# Tuning a minibinder against a bacterial XRE family transcriptional regulator

The surface that this binder covers is mostly helical, with patches of methionine and phenylalanine bordered by charged side chains and exposed backbone. It belongs to a bacterial XRE family transcriptional regulator, and the sequence shown may be just one domain of that protein.

Target sequence: MIRIPSNRTPPHPGEMLLEEFLIPMNLTQRDLADAIHVPYQHINGIVNGRCNITPSTALRLPKFFGMSADFWMNVQVRWDSFYEILDKN

Starting minibinder, 69 residues: MSEAFRKFLKKKGQLPKDGKSPNKVANFEEELSKVDLETMTEEELRALAKKNGLSDMITNWYVDLYFPQ

All structures and binding changes described here are computational predictions, not experimental observations. Each mutant is built on the best design so far, called the reference, and compared with it. The starting design is the first reference, and mutations always refer to the binder.

## The binder's helices and the hydrophobic patches

What does N60I/Y62A do in binder helix 4? The mutant underperforms the reference in silico. N60 rests against target R8, which isoleucine only grazes, and Y62 lies against target F71, whereas alanine finds no lasting partner. Binder V25 picks up F71, but that apparently does not make up for the looser fit of helix 4.

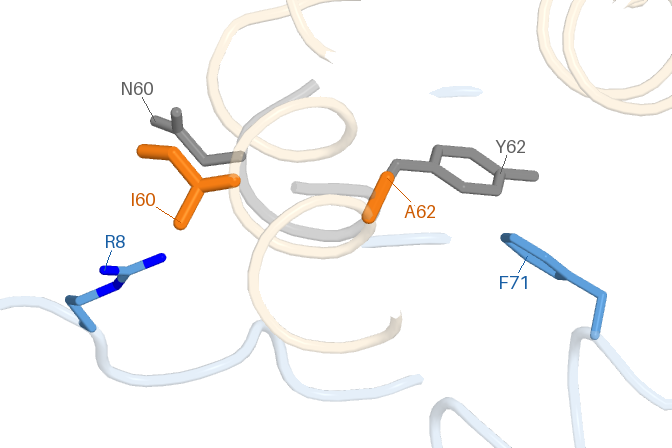
N60I/Y62A beside target R8 and F71, with old side chains in gray, new ones in orange and target residues in blue. Here and below, any dashes link polar atoms that lie close in one sampled model; the text follows the consensus of the predictions, so the two can differ.

How does F5K/Q69S, in helix 1 and at the C terminus, fare? It is expected to be a weaker binder. F5 touches target M25 and F64, while lysine keeps only F64, and binder S2 loses its hydrogen bonds to the target backbone. Position 69 hardly meets the target in either form, so a charge in a hydrophobic site is the likelier cause.

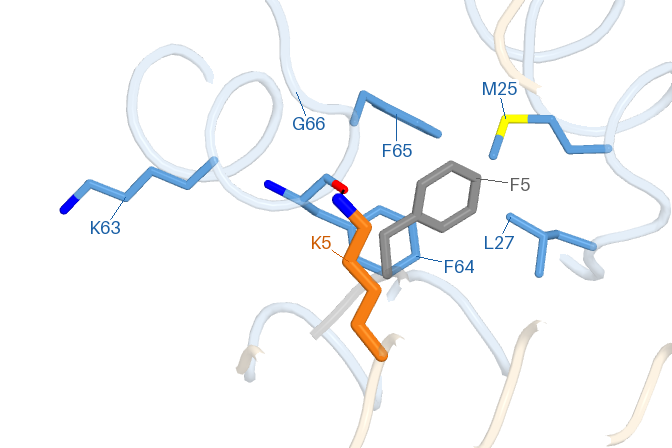
F5K with target M25, L27, F64 and F65.

What follows from Q14L/V25T, in a loop and helix 2? Predicted binding is about the same, so the reference stays. Position 14 still only skims target M25 and N26. Threonine keeps valine's contacts with target F21 and M67, probably because the two side chains have nearly the same branched shape.

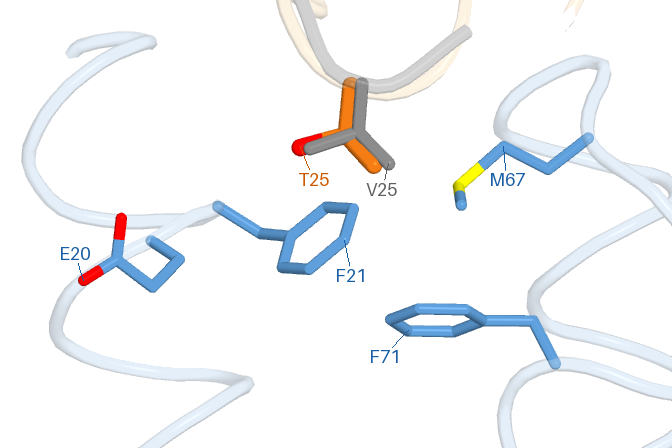
V25T near target F21, M67 and F71.

And V25I/P68L, in helix 2 and the tail? This mutant underperforms in silico. Isoleucine retains target F21 and M67, and L68 adds contact with target R3, I4 and P5. However, binder N23 slips off target F21, and binder S2 loses its bond to target K63. These losses may outweigh the gain at the tail.

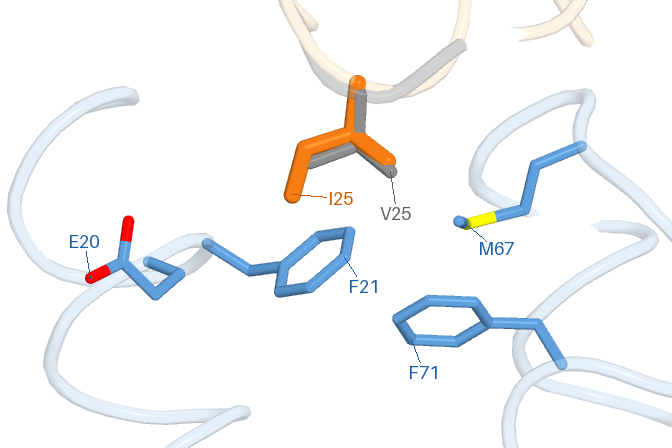
V25I near target F21, M67 and F71.

What happens with S2H/P22I/W61D, in two loops and helix 4? The mutant is expected to be a far weaker binder. It cannot be placed reliably on the target, so its contacts are unknown. In the reference, S2 bonds to the target backbone, P22 is peripheral, and W61 spans target P11, M16, F71, N74, V75 and R78. Replacing that broad ring with a small acid is a plausible cause, though the three mutations are not separated.

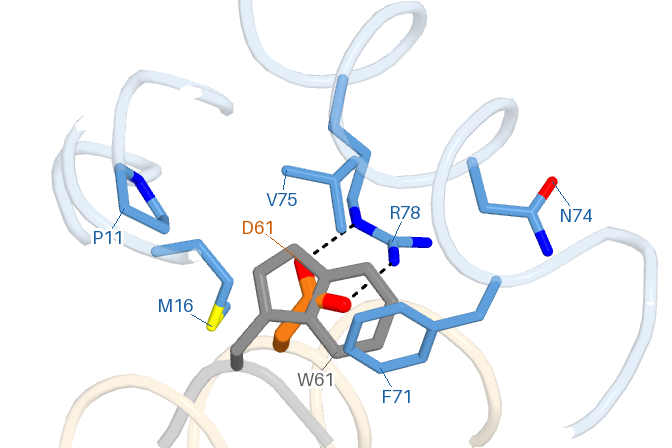
W61D amid target P11, M16, F71, N74, V75 and R78.

How does F5L/K24R/L65Q, spread over helices 1, 2 and 4, compare? It outperforms the reference in silico, and all three mutations are carried forward. Leucine keeps target M25 and F64, while binder F8 now reaches target A35 and F64, perhaps because its smaller neighbor leaves room.

R24 settles against target P24, where lysine has no stable contact. Q65 replaces leucine's packing against target R78 with a hydrogen bond, and binder D64 gains a salt bridge to that arginine. Any of these changes could contribute.

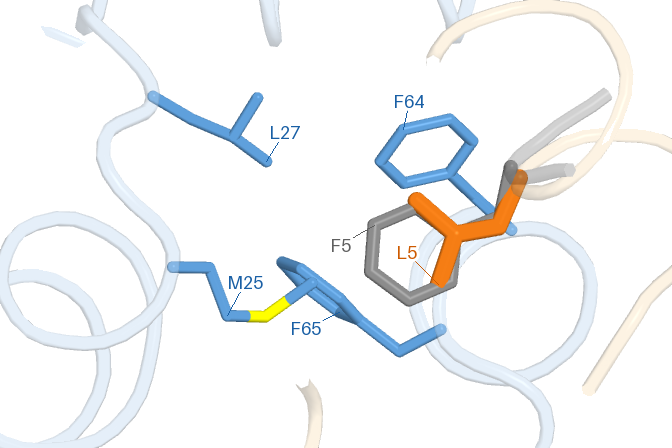
F5L with target M25, L27, F64 and F65.

## Around target F64 and F71

What does S2D/E29M/Y62F do at the N terminus and in helices 2 and 4? It underperforms the new reference by a wide margin in silico. S2 bonds to the backbone of target K63 and F64, and aspartate, which lacks serine's hydroxyl donor, loses both bonds. M29 trades glutamate's hydrogen bonds with target S68 for contact with target F71, a ring that F62 now scarcely reaches. The missing polar anchors probably account for part of the drop.

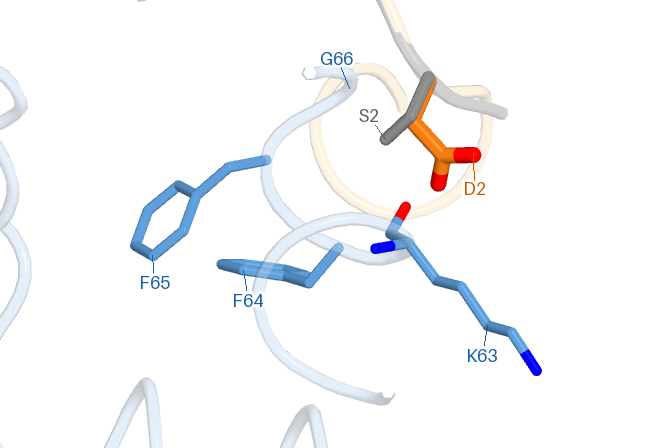
S2D beside target K63, F64, F65 and G66.

What about L5W/N60Q, in helices 1 and 4? This is expected to be a much weaker binder. Glutamine preserves the contact with target R8, but tryptophan keeps only F64 of leucine's two target partners. Binder S2 loses its hydrogen bonds and binder A4 leaves target F64, suggesting that the large ring pushes the start of helix 1 away.

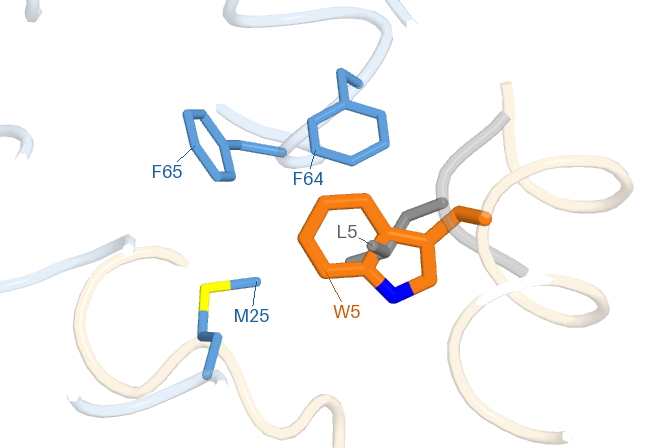
L5W with target M25, F64 and F65.

How does V25K/W61Y, in helices 2 and 4, turn out? It underperforms heavily in silico. Tyrosine forms hydrogen bonds with target N74 and R78 but gives up tryptophan's reach to target P11 and M16. Lysine bonds to the backbone of target E20 while bringing a charge near target F21 and M67. The added hydrogen bonds seem a poor exchange for hydrophobic fit.

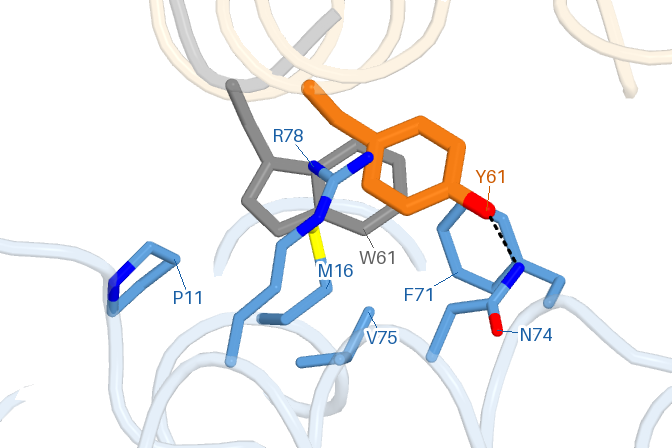
W61Y amid target P11, M16, F71, N74 and R78.

Where does L5Y/I58M/W61F, in helices 1 and 4, leave the design? It is expected to be a weaker binder. Y5 adds target L27 and M58 adds target F71, but F61 lacks tryptophan's contacts with target P11 and N74. Binder F8 also loses target A35 and F64, and binder M57 loses target M16, so the local gains may come at the neighbors' expense.

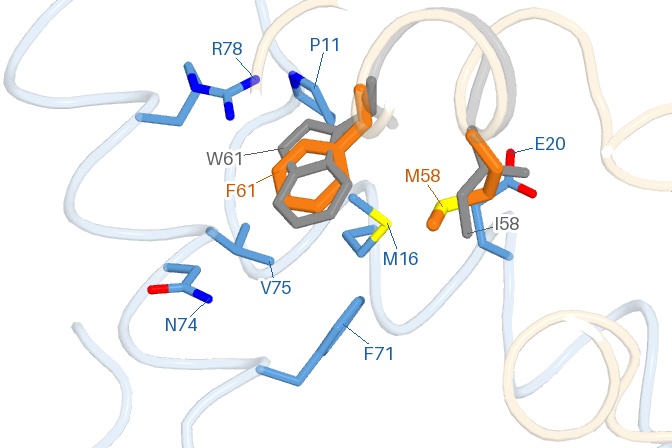
W61F and I58M with target P11, M16, E20, F71 and N74.

What if the combination is L5Y/D56E/I58M instead? This mutant also underperforms in silico. Position 56, in helix 4, has no regular target partner with either acid. Y5 and M58 make the same additions as before, and binder F8 again loses target A35 and F64. The pattern recurs with W61 intact, which hints that tyrosine crowds F8, although I58M is common to both mutants too.

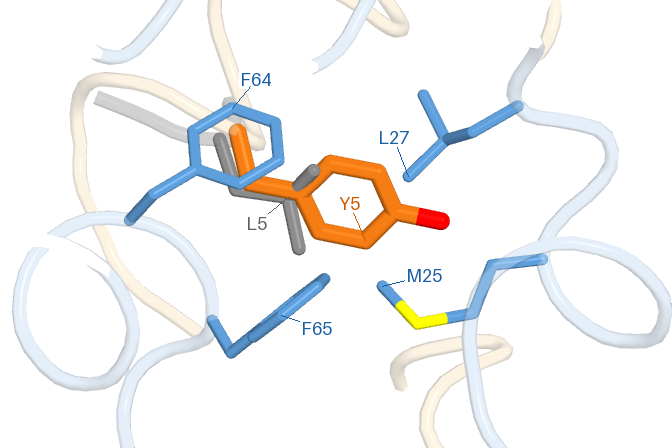
L5Y with target M25, L27, F64 and F65.

What comes of F8I/N23I/W61F, in helix 1, the following loop and helix 4? The result is expected to be a weaker binder. I8 holds target L27 and F64 but falls short of target D31 and A35. I23 keeps asparagine's packing but cannot form its hydrogen bond to the backbone of target F65. Here F61 retains tryptophan's partners, so the other two mutations offer the more visible explanation.

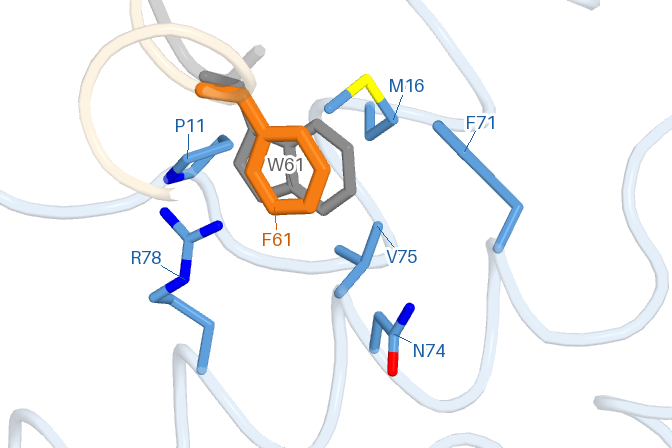
W61F amid target P11, M16, F71, N74, V75 and R78.

## Binder helix 1 and its flanking loops

How do the loop mutations Q14D/N23R fare? The mutant underperforms severely in silico. D14 loses only a glancing contact with target N26. N23 nestles against target F21 and M25 and bonds to the backbone of target F65, and arginine keeps none of this. A long, charged side chain probably cannot fit where the short amide does.

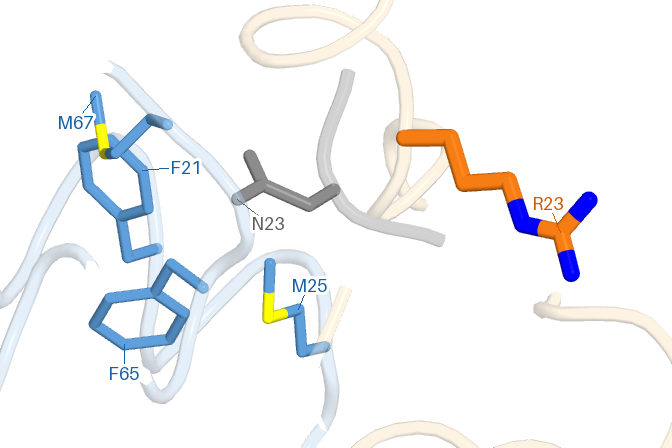
N23R near target F21, M25, F65 and M67.

What does the pairing F8W/Q14D do? It performs about as well as the reference in silico and is not carried forward. Tryptophan keeps target L27, D31 and F64, though not A35, and D14 again stays clear of the target. Unless the two effects cancel, both mutations are tolerated, which points to N23R as the main problem in the previous mutant.

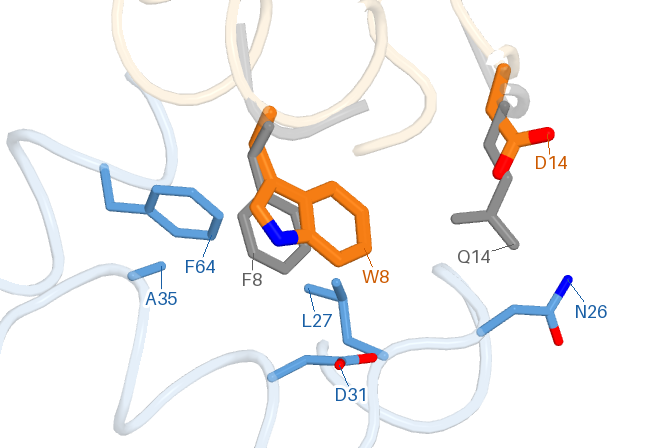
F8W/Q14D with target N26, L27, D31, A35 and F64.

What is the effect of S2A/L5A near the N terminus? The mutant is expected to be a weaker binder. Without the hydroxyl, position 2 loses its bonds to target K63 and F64, and A5 still touches target F64 but no longer M25. Binder L9 gains target L27, apparently too little to compensate.

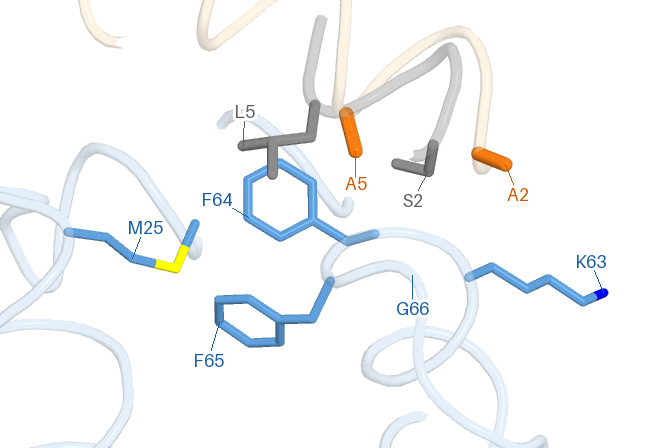
S2A/L5A beside target M25, K63, F64 and F65.

## The polar borders of the interface

How does Q14E/I58A, in the loop and helix 4, compare? It is expected to be a stronger binder and becomes the reference. E14 forms a hydrogen bond with target N26, which glutamine only brushes. A58 gives up target M16 but stays against target E20.

Elsewhere, binder K12 bonds to the backbone of target N26, binder P22 meets target M25, and binder R24 forms a salt bridge with target E20. The smaller side chain may let the binder settle differently, or the glutamate may draw the loop in, and neither can be credited alone.

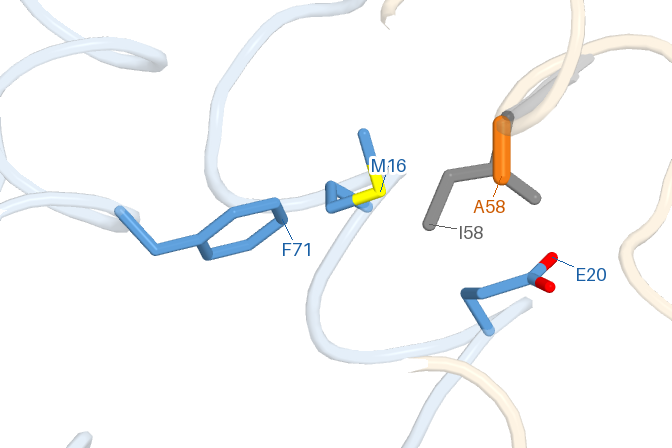
I58A with target M16, E20 and F71.

What happens with A26N/D64T, in helices 2 and 4? It underperforms the new reference greatly in silico. Threonine rests against target R78 and cannot replace aspartate's salt bridge with target R8. Binder position 26 remains marginal, yet binder V25 loses target M67 and binder E29 loses its bond to the backbone of target S68. Both the missing charge pair and a disturbed helix 2 may matter.

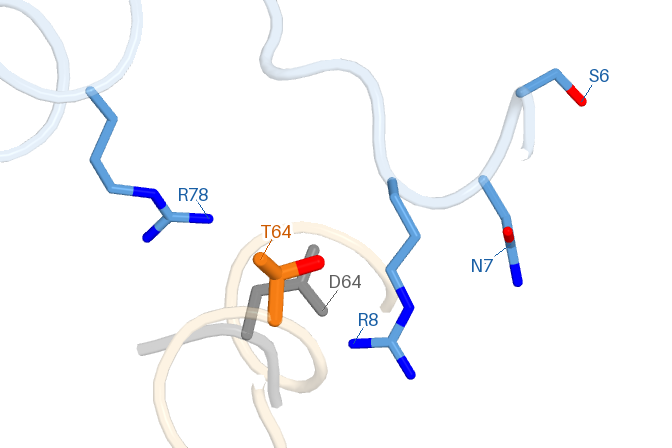
D64T near target S6, N7, R8 and R78.

And A4L/L5V, side by side in helix 1? This is expected to be a weaker binder. L4 touches target F64 as alanine does, and V5 keeps target M25 and F64 while adding F65. No contact is lost, so the contacts do not explain the result.

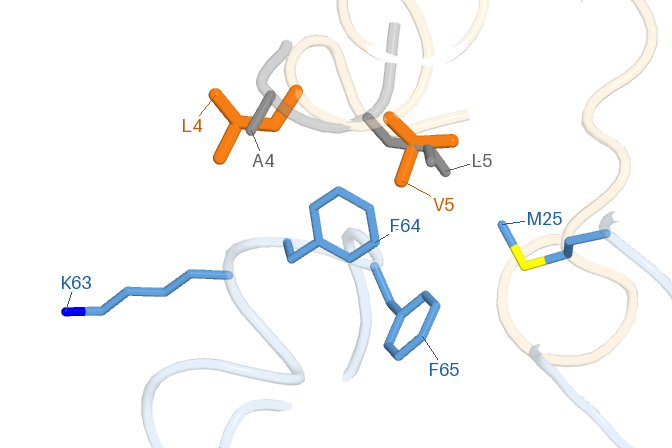
A4L/L5V beside target M25, K63, F64 and F65.

What does A4Q/R24N do in helices 1 and 2? It outperforms the reference in silico, and both mutations are kept. Alanine touches only target F64, whereas glutamine lies along target K63 and F64 and bonds to the F64 backbone. N24 gives up arginine's salt bridge with target E20 and only grazes target P24. The visible gains suggest Q4 as the source, although it is not tested alone.

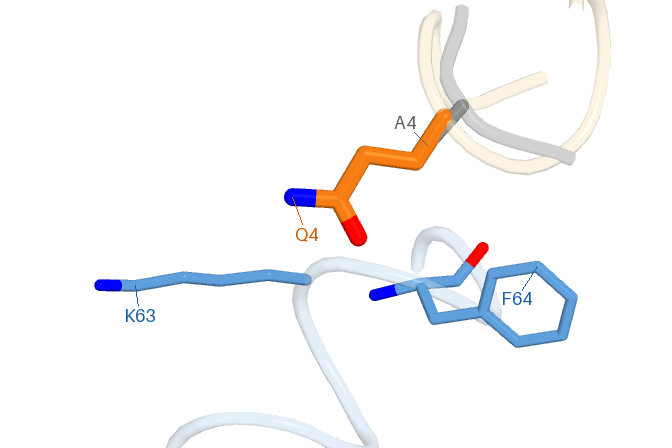
A4Q beside target K63 and F64.

## The whole interface

The best design carries A4Q/F5L/Q14E/K24N/I58A/L65Q relative to the start. It is expected to be a far stronger binder than the starting design, and its interface is predicted with confidence. The hydrogen bonds seen earlier for binder E14 and Q65 are not among its steady contacts.

Final sequence: MSEQLRKFLKKKGELPKDGKSPNNVANFEEELSKVDLETMTEEELRALAKKNGLSDMATNWYVDQYFPQ

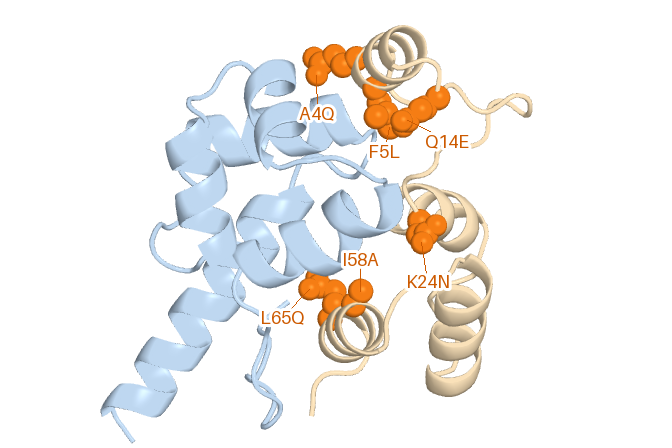
The final complex, with the target in pale blue, the binder in pale orange and side chains that differ from the start as orange spheres.

Because every mutant combines mutations, the preferences at single positions are inferences. On the patch around target M25, L27 and F64, the predictions favor leucine at binder position 5 and an aromatic ring at 8. On the patch around target P11, M16 and F71, they favor keeping tryptophan at 61, flanked by M57 and Y62, with alanine sufficient at 58. Against target F21 and M67, they favor a small branched residue at 25, either valine or threonine.

Around these patches, the predictions favor polar side chains that bond to the target backbone, namely binder S2, Q4, K12, N23 and E29. They also favor keeping an acid at binder position 64 opposite target R8. They argue against removing these anchors, against charged residues at binder positions 5, 23, 25 and 61, and against either enlarging or shrinking L5. An added contact is worth judging by what it costs its neighbors, since several mutants gain one and are still predicted to bind more weakly.